# Designing a minibinder against the toxin RelE

The binder covers a surface of the addiction module toxin RelE, from the Parcubacteria group, where a helix, a strand and neighboring loops bring basic side chains together with exposed hydrophobic ones. Every structure and binding outcome here is a computed estimate, and none has been measured.

Target sequence: MNMLNVVYYVRSADGISPIKEDLEKIKKDSIKAKIKAAIAHVAERNGRASYVISKNIRGFHFSEIRIKFPRNLYRVLYFIWRDRKLILLHMFVKQEGEETPVKELSAAEKRYADFISHANSY

Starting design, an 89-residue minibinder: MKYKRIFKRAYKELKKEDPAAAEYLKEKYPDAVDGDADEEDAEDIFYDAVFYFEMSGGAEGIEEDFDDEEDALVALLANAIAYIRRKNQ

Folding the sequences together gives this model.
């Protein structure tokens, strides 16, 4: 059984992946490793993981991977695309008790639309 | 509140099904089992245990057996604790 291919969203305008840059900016190796492990797990499970790790987001074309640390929750927004691709759209950090900022969901929607505009290049 | 309730339920289930794992849970996380931990601490302990278990592949299919989310979370925690105890022997 083949795992999904993890693919970073890239902007159509310049080919730069903002989520890849955000992941690379994370200084602590332990944080980066846990995020990558969660992504790999979701890819291995064909986009399906327990409610603890992955949840659909109502009203959107993407889901979230949840990576919890004390006082912080990393959220990685993704969706499944044709040809066994797991497309990573956006990542943000949410402090415990906060609602998901509208701006983060709006940013992910814009990236989704941009992805669709050049999906054949993936 | 929610996660402290989940710990108490998992402990009761383990006492019936896997008493050694129940004893391990009480020994390792007594505050979560006895209700002295705050809700944030209980959630963190829950997440860490289930994450570790899920990365092993052990969580596959467990949620499908339950209609109720909390029932599924109780089962996930109970199995995670049993798994962790066996790995630490």
């Amino acid at each position: 059984m083949n795992m999904l291919n993890v693919v970073y969203y890239v902007r159509s305008a310049d080919g730069i992946s903002p989520i890849k840059e955000d992941l690379e900016k994370i200084k602590k190796d332990s944080i980066k490793a846990k995020i990558k492990a969660a992504i790999a797990h979701v890819a291995e499970r064909n986009g399906r993981a327990s409610y603890v790790i992955s949840k659909n987001i109502r009203g959107f074309h993407f889901s979230e991977i949840r990576i919890k640390f004390p006082r912080n929750l990393y959220r990685v927004l993704y969706f499944i695309w044709r040809d066994r691709k797991l497309i990573l759209l956006h990542m943000f950090v949410k402090q415990e008790g906060e609602e998901t900022p509208v701006k983060e969901l709006s940013a992910a929607e814009k990236r989704y639309a941009d992805f669709i505009s050049h999906a054949n290049s993936y | 509140m929610k996660y402290k309730r989940i710990f108490k339920r998992a402990y009761k289930e383990l006492k019936k099904e896997d008493p050694a794992a129940a004893e391990y849970l009480k020994e390792k996380y007594p505050d979560a089992v006895d209700g002295d931990a705050d809700e944030e601490d209980a959630e963190d302990i829950f997440y860490d245990a289930v994450f570790y278990f899920e990365m092993s592949g052990g969580a596959e299919g467990i949620e499908e057996d339950f209609d109720d989310e909390e029932d599924a979370l109780v089962a996930l925690l109970a199995n995670a604790i049993a798994y962790i105890r066996r790995k630490n022997q």

The binder's fourth helix lies across this surface, reaching target His41 on the helix, Val52 and Ile53 in a loop, and Lys68 on the strand. Its fifth and sixth helices meet target Arg45, Ser50 and Tyr51. Each variant is built on the best design so far and compared with it.

## 1. E60D/L76S

With E60D/L76S, computed binding goes down sharply. Binder Glu60 forms a salt bridge with target Arg45, while Leu76 only grazes target Ser50 and Val52. Aspartate shortens the reach of the charge, and serine may weaken the binder's own packing. The variant has no reliable bound structure, so either explanation is an inference.

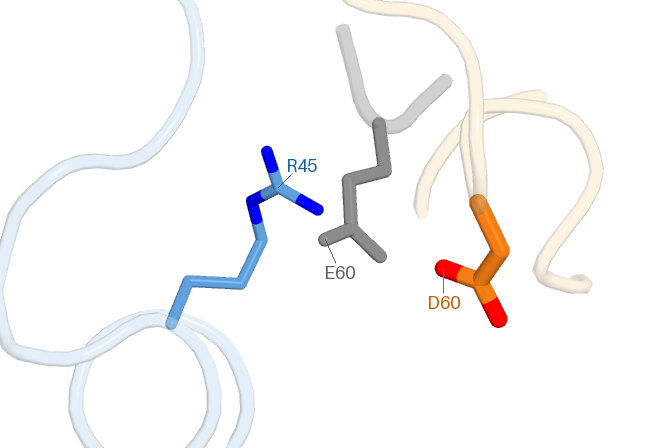
E60D beside target Arg45, with the old side chain gray, the new one orange and target residues blue. These views use one predicted model apiece and draw its polar contacts as dashes; the discussion ignores those that don't recur across predictions.

## 2. E60W/E63F

E60W/E63F is far less likely to bind, by the model. Binder Glu63 rests against target Ser50 and Tyr51 and hydrogen bonds to the Tyr51 backbone. Phenylalanine cannot make that side-chain bond, and tryptophan cannot replace Glu60's salt bridge. No dependable pose shows what the rings do instead.

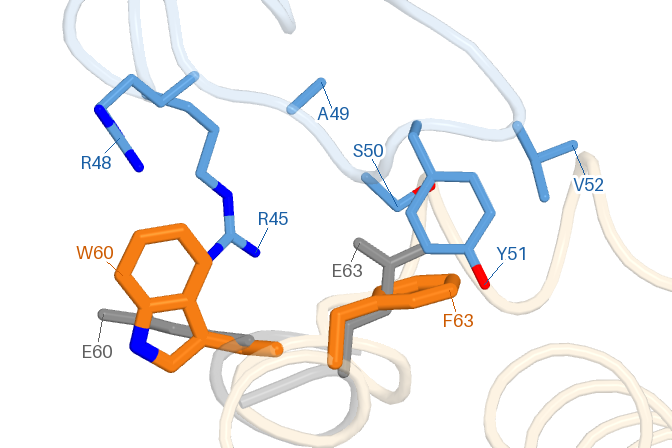
E60W and E63F near target Arg45, Ser50 and Tyr51.

## 3. E54R/E69W

E54R/E69W is computed to be strongly unfavorable and cannot be placed with confidence. Binder Glu54 hydrogen bonds to target His41 and to both the side chain and backbone of Ser50. Arginine puts a donor where an acceptor was, which probably disrupts this network. Tryptophan also adds bulk where binder Glu69 touches target Tyr51.

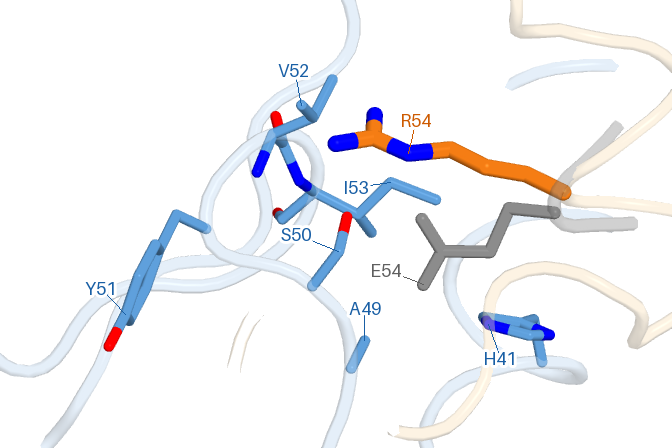
E54R, laid onto the earlier design's pose, among target His41, Ser50 and Ile53.

## 4. D44Y/E54L

D44Y/E54L is expected to be a much weaker binder, with no settled pose. Tyrosine removes the salt bridge from binder Asp44 to target Lys68, and leucine cannot make Glu54's hydrogen bonds. Either loss could be responsible.

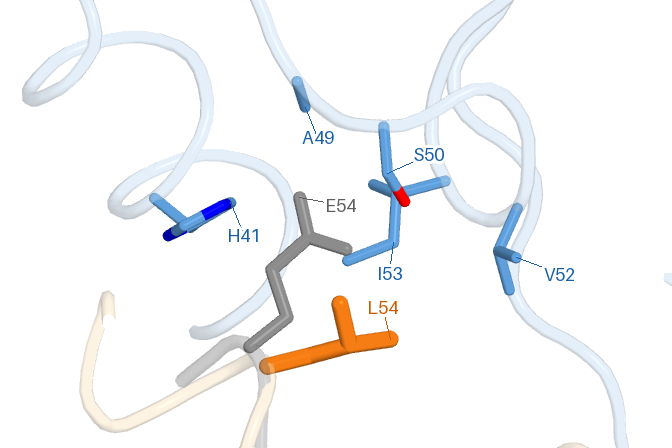
E54L, laid onto the earlier design's pose, near target His41, Ser50 and Ile53.

## 5. E43Y/M55Y

Computed binding falls steeply with E43Y/M55Y. Binder Glu43 lies against target Lys68, close to the like charge of target Glu96, and Met55 touches target His41. Tyrosine would relieve that repulsion, but the rings may crowd the interface. The model offers no reliable pose to check.

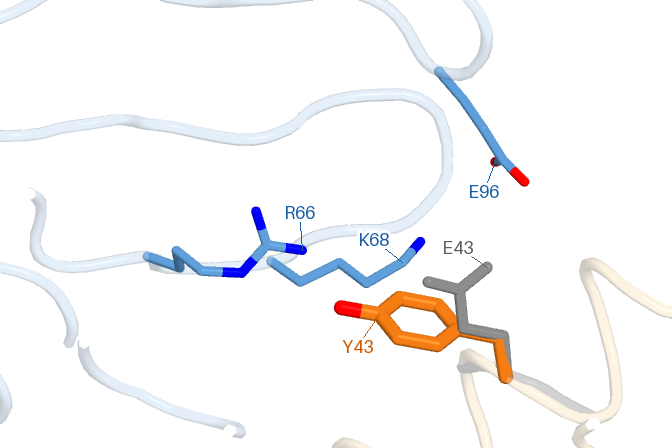
E43Y, laid onto the earlier design's pose, near target Arg66, Lys68 and Glu96.

## 6. E54P/E69V

By the model, E54P/E69V is much less likely to bind, and its position is uncertain. Proline removes the carboxylate facing target His41 and Ser50 and may distort the fourth helix. Valine also shortens the side chain that meets target Tyr51.

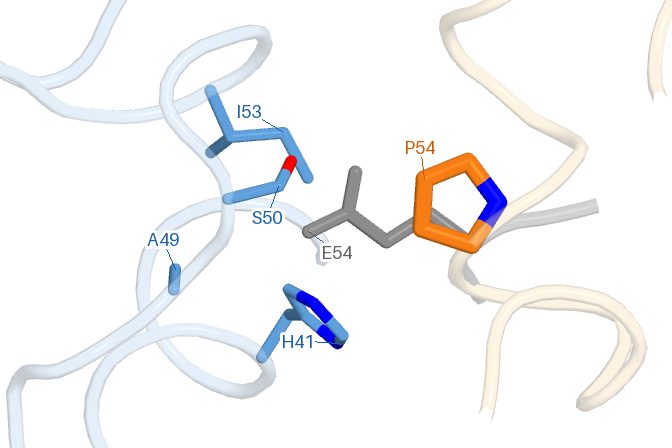
E54P beside target His41, Ser50 and Ile53.

## 7. Y47M/E63V

Y47M/E63V is computed to be highly unfavorable, leaving no trustworthy pose. Binder Tyr47 lies against target Val52, Ile67 and Lys68 and hydrogen bonds to the backbone of Arg66 and Lys68. Methionine has neither its ring nor its hydroxyl, and valine cannot reproduce Glu63's bond to target Tyr51. Both mutations thus plausibly cost backbone hydrogen bonds.

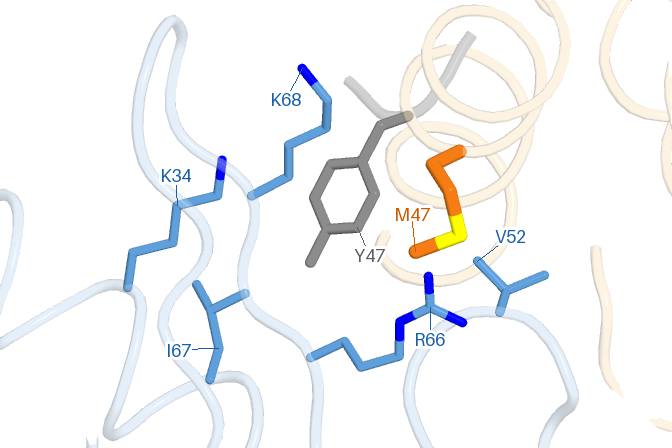
Y47M among target Val52, Arg66, Ile67 and Lys68.

## 8. E40D/F51E

With E40D/F51E, computed binding drops far and the pose becomes unreliable. Binder Phe51 covers target Lys34, Ala38 and Ile53. Despite the nearby lysine, glutamate probably suits this largely nonpolar patch poorly, since burying a charge is costly. Shortening binder Glu40, which touches target Glu96, may also contribute.

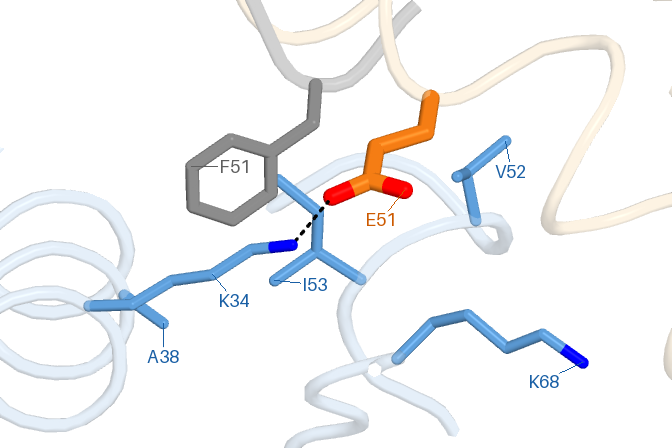
F51E near target Lys34, Ala38 and Ile53.

## 9. E43G/E60R

E43G/E60R is expected to be a stronger binder. Gly43 keeps only a faint contact with target Lys68 but removes an acid from beside target Glu96. Arg60 still lies against target Arg45, now a like charge, and forms a salt bridge with target Glu44. Elsewhere, binder Glu40 gains a hydrogen bond to the target Arg71 backbone, while Tyr47 loses its bond to the Lys68 backbone.

Reduced repulsion and the new pairing may outweigh the losses, though neither mutation is tested alone. Both are carried forward.

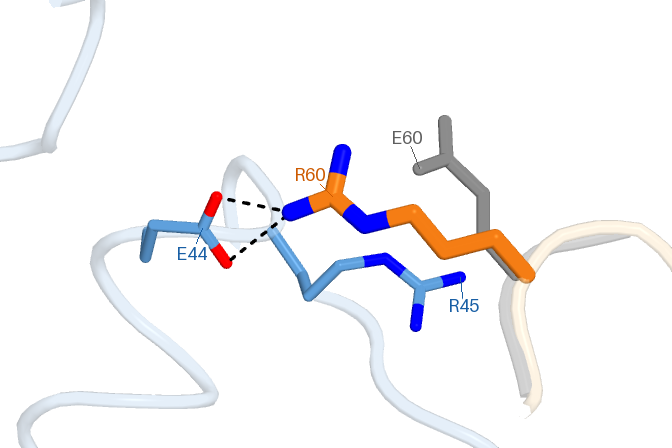
E60R beside target Glu44 and Arg45.

## 10. E54L/E69W

E54L/E69W is expected to bind far more weakly and has no dependable pose. In the best design so far, binder Glu54 adds a salt bridge with target Arg45 to its hydrogen bonds, and Glu69 pairs with target Lys55. The hydrophobic replacements can make none of these polar interactions.

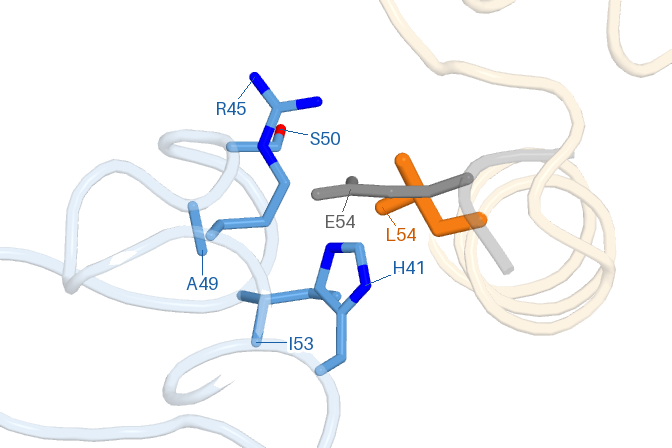
E54L near target His41, Arg45 and Ser50.

## 11. Y47F/E54V

Y47F/E54V is computed to be very unfavorable, and the model cannot settle on a complex. Phenylalanine keeps binder Tyr47's ring but lacks the hydroxyl for bonding to the target Arg66 backbone. Because valine also removes the carboxylate at position 54, the hydroxyl's own value remains unknown.

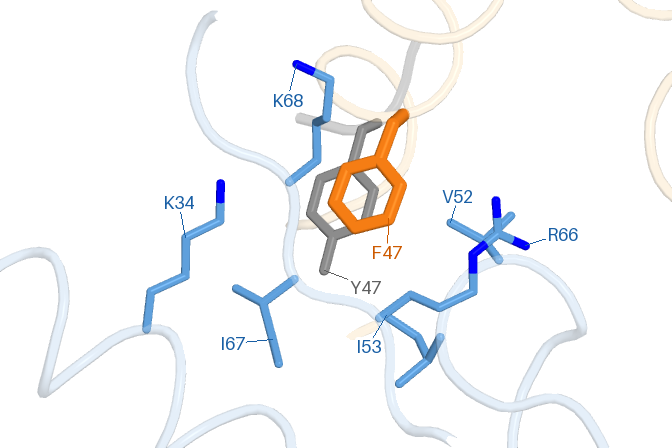
Y47F among target Val52, Arg66, Ile67 and Lys68.

## 12. D44E/E54D

Computed binding goes up with D44E/E54D. The longer binder Glu44 exchanges a salt bridge with target Lys68 for one with Lys34, and touches Phe69 as well as Pro70. Asp54 gives up the Arg45 salt bridge and the bond to the Ser50 side chain, but keeps its hydrogen bonds to target His41 and the Ser50 backbone.

Other contacts shift too: binder Tyr3 meets target Lys68, Phe51 moves from Lys34 to Ala37, and Met55 largely leaves His41. Keeping both acids while changing their reach may let the helix sit better. The pair joins the best design so far.

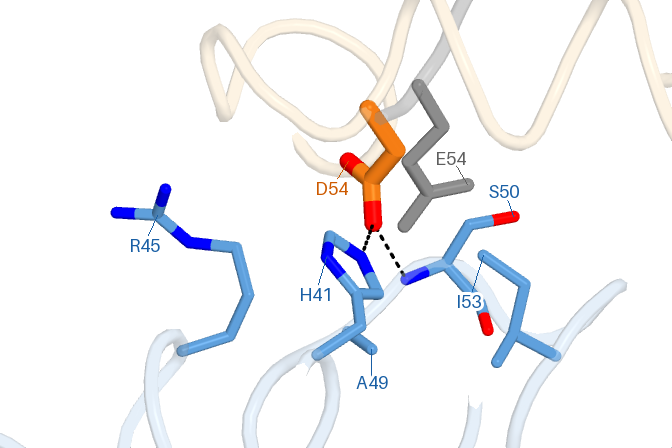
E54D near target His41, Arg45 and Ser50.

## 13. D41G/D54F

The model rates D41G/D54F far less likely to bind and finds no convincing pose. Binder Asp41 only brushes target Pro70, although glycine could loosen the helix. Phenylalanine in place of Asp54 is the likelier cause, putting a large nonpolar ring against the polar groups of target His41 and Ser50.

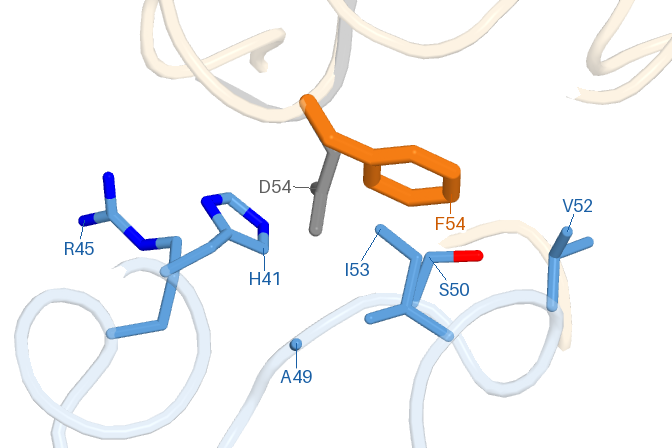
D54F, laid onto the earlier design's pose, near target His41, Ser50 and Ile53.

## 14. F46L/L76V

F46L/L76V is computed to be favorable. Both smaller side chains draw back from target Val52: Leu46 just touches it, and Val76 has no lasting target contact. Meanwhile, binder Arg60 gains contact with target Tyr51, Glu64 forms a salt bridge with target Arg48, and Asp54 loses contact with target Ile53. The local contacts do not explain the gain, which may come from repacking within the binder. Both mutations are kept.

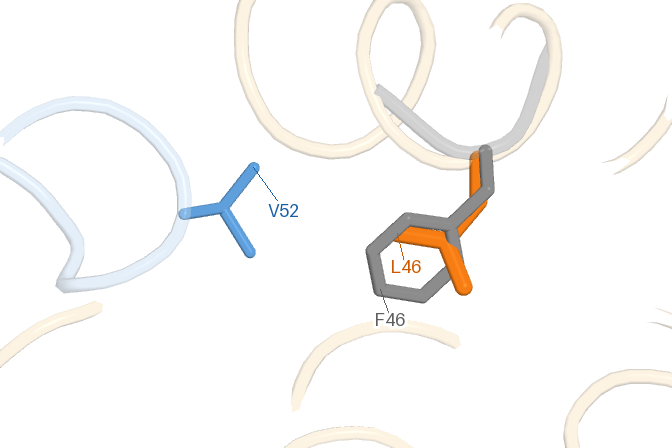
F46L beside target Val52.

## 15. Y47R/M55H

Y47R/M55H sends computed binding far down, with no reliable pose. Binder Tyr47 now touches target Lys34, Val52, Ile53, Arg66, Ile67 and Lys68. Arginine would trade its ring for a positive charge among basic and hydrophobic neighbors. Binder Met55 hardly reaches target His41, so its replacement seems the lesser suspect.

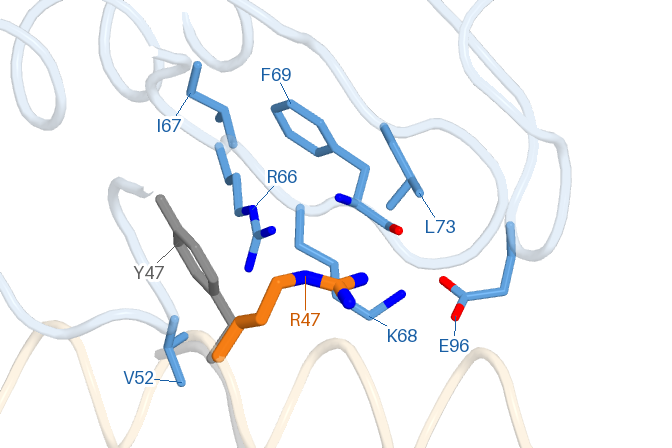
Y47R, laid onto the earlier design's pose, near target Val52, Arg66 and Lys68.

## 16. V50A/D54E

V50A/D54E is expected to be a much weaker binder and lacks a credible pose. Alanine trims binder Val50, which rests against target Val52. Glutamate is compatible with position 54 in earlier designs, so the lost packing may matter more, although the longer acid might no longer fit the adjusted interface.

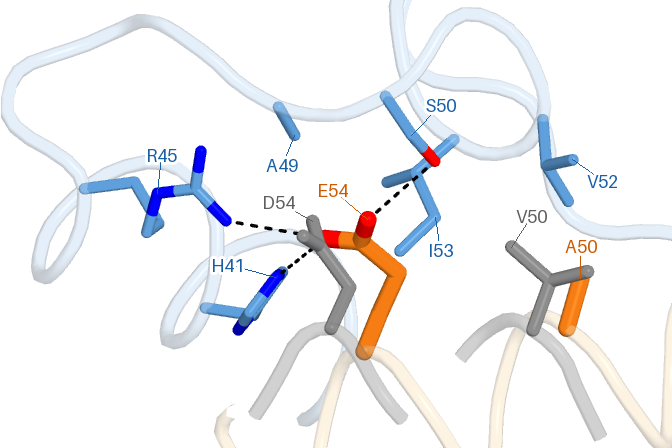
V50A and D54E near target His41, Ser50 and Val52.

## What this target wants from a binder

The best design overall is variant 14, which carries E43G/D44E/F46L/E54D/E60R/L76V and is predicted to bind far better than the start, with a confidently modelled interface.

Final sequence: MKYKRIFKRAYKELKKEDPAAAEYLKEKYPDAVDGDADEEDAGEILYDAVFYFDMSGGARGIEEDFDDEEDALVAVLANAIAYIRRKNQ

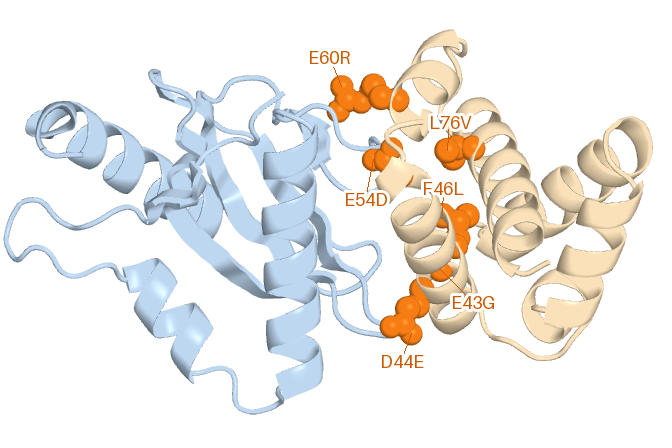
The final complex, with the target pale blue, the binder pale orange and side chains that differ from the start as orange spheres.

Because the mutations come in pairs, the preferences at single positions are inferences. The predictions favor a central set of binder side chains: Tyr47 against the target strand and bonded to the Arg66 backbone, Val50 on target Val52, and Phe51 over target Ala37, Ala38 and Ile53. Beside them, position 54 appears to need a carboxylate, aspartate in the best design, for target His41 and Ser50. Binder Glu63 supplies a further hydrogen bond to the target Tyr51 backbone.

Around this center, the modelled interface pairs binder acids with target bases: Glu44 and Asp48 with Lys34, Asp38 and Asp41 with Arg71, and Glu64 with Arg48. Binder Arg60 is an exception, lying against target Arg48 and Tyr51 and bonding to the Ala49 backbone. Smaller side chains suit positions 43, 46 and 76, provided the latter two stay hydrophobic.

The predictions argue against replacing Tyr47, charging position 51, trimming Val50, or trading the acids at 54 and 63 for hydrophobic side chains. Every variant that introduces a new aromatic ring at a nonaromatic position is also computed to bind much more weakly.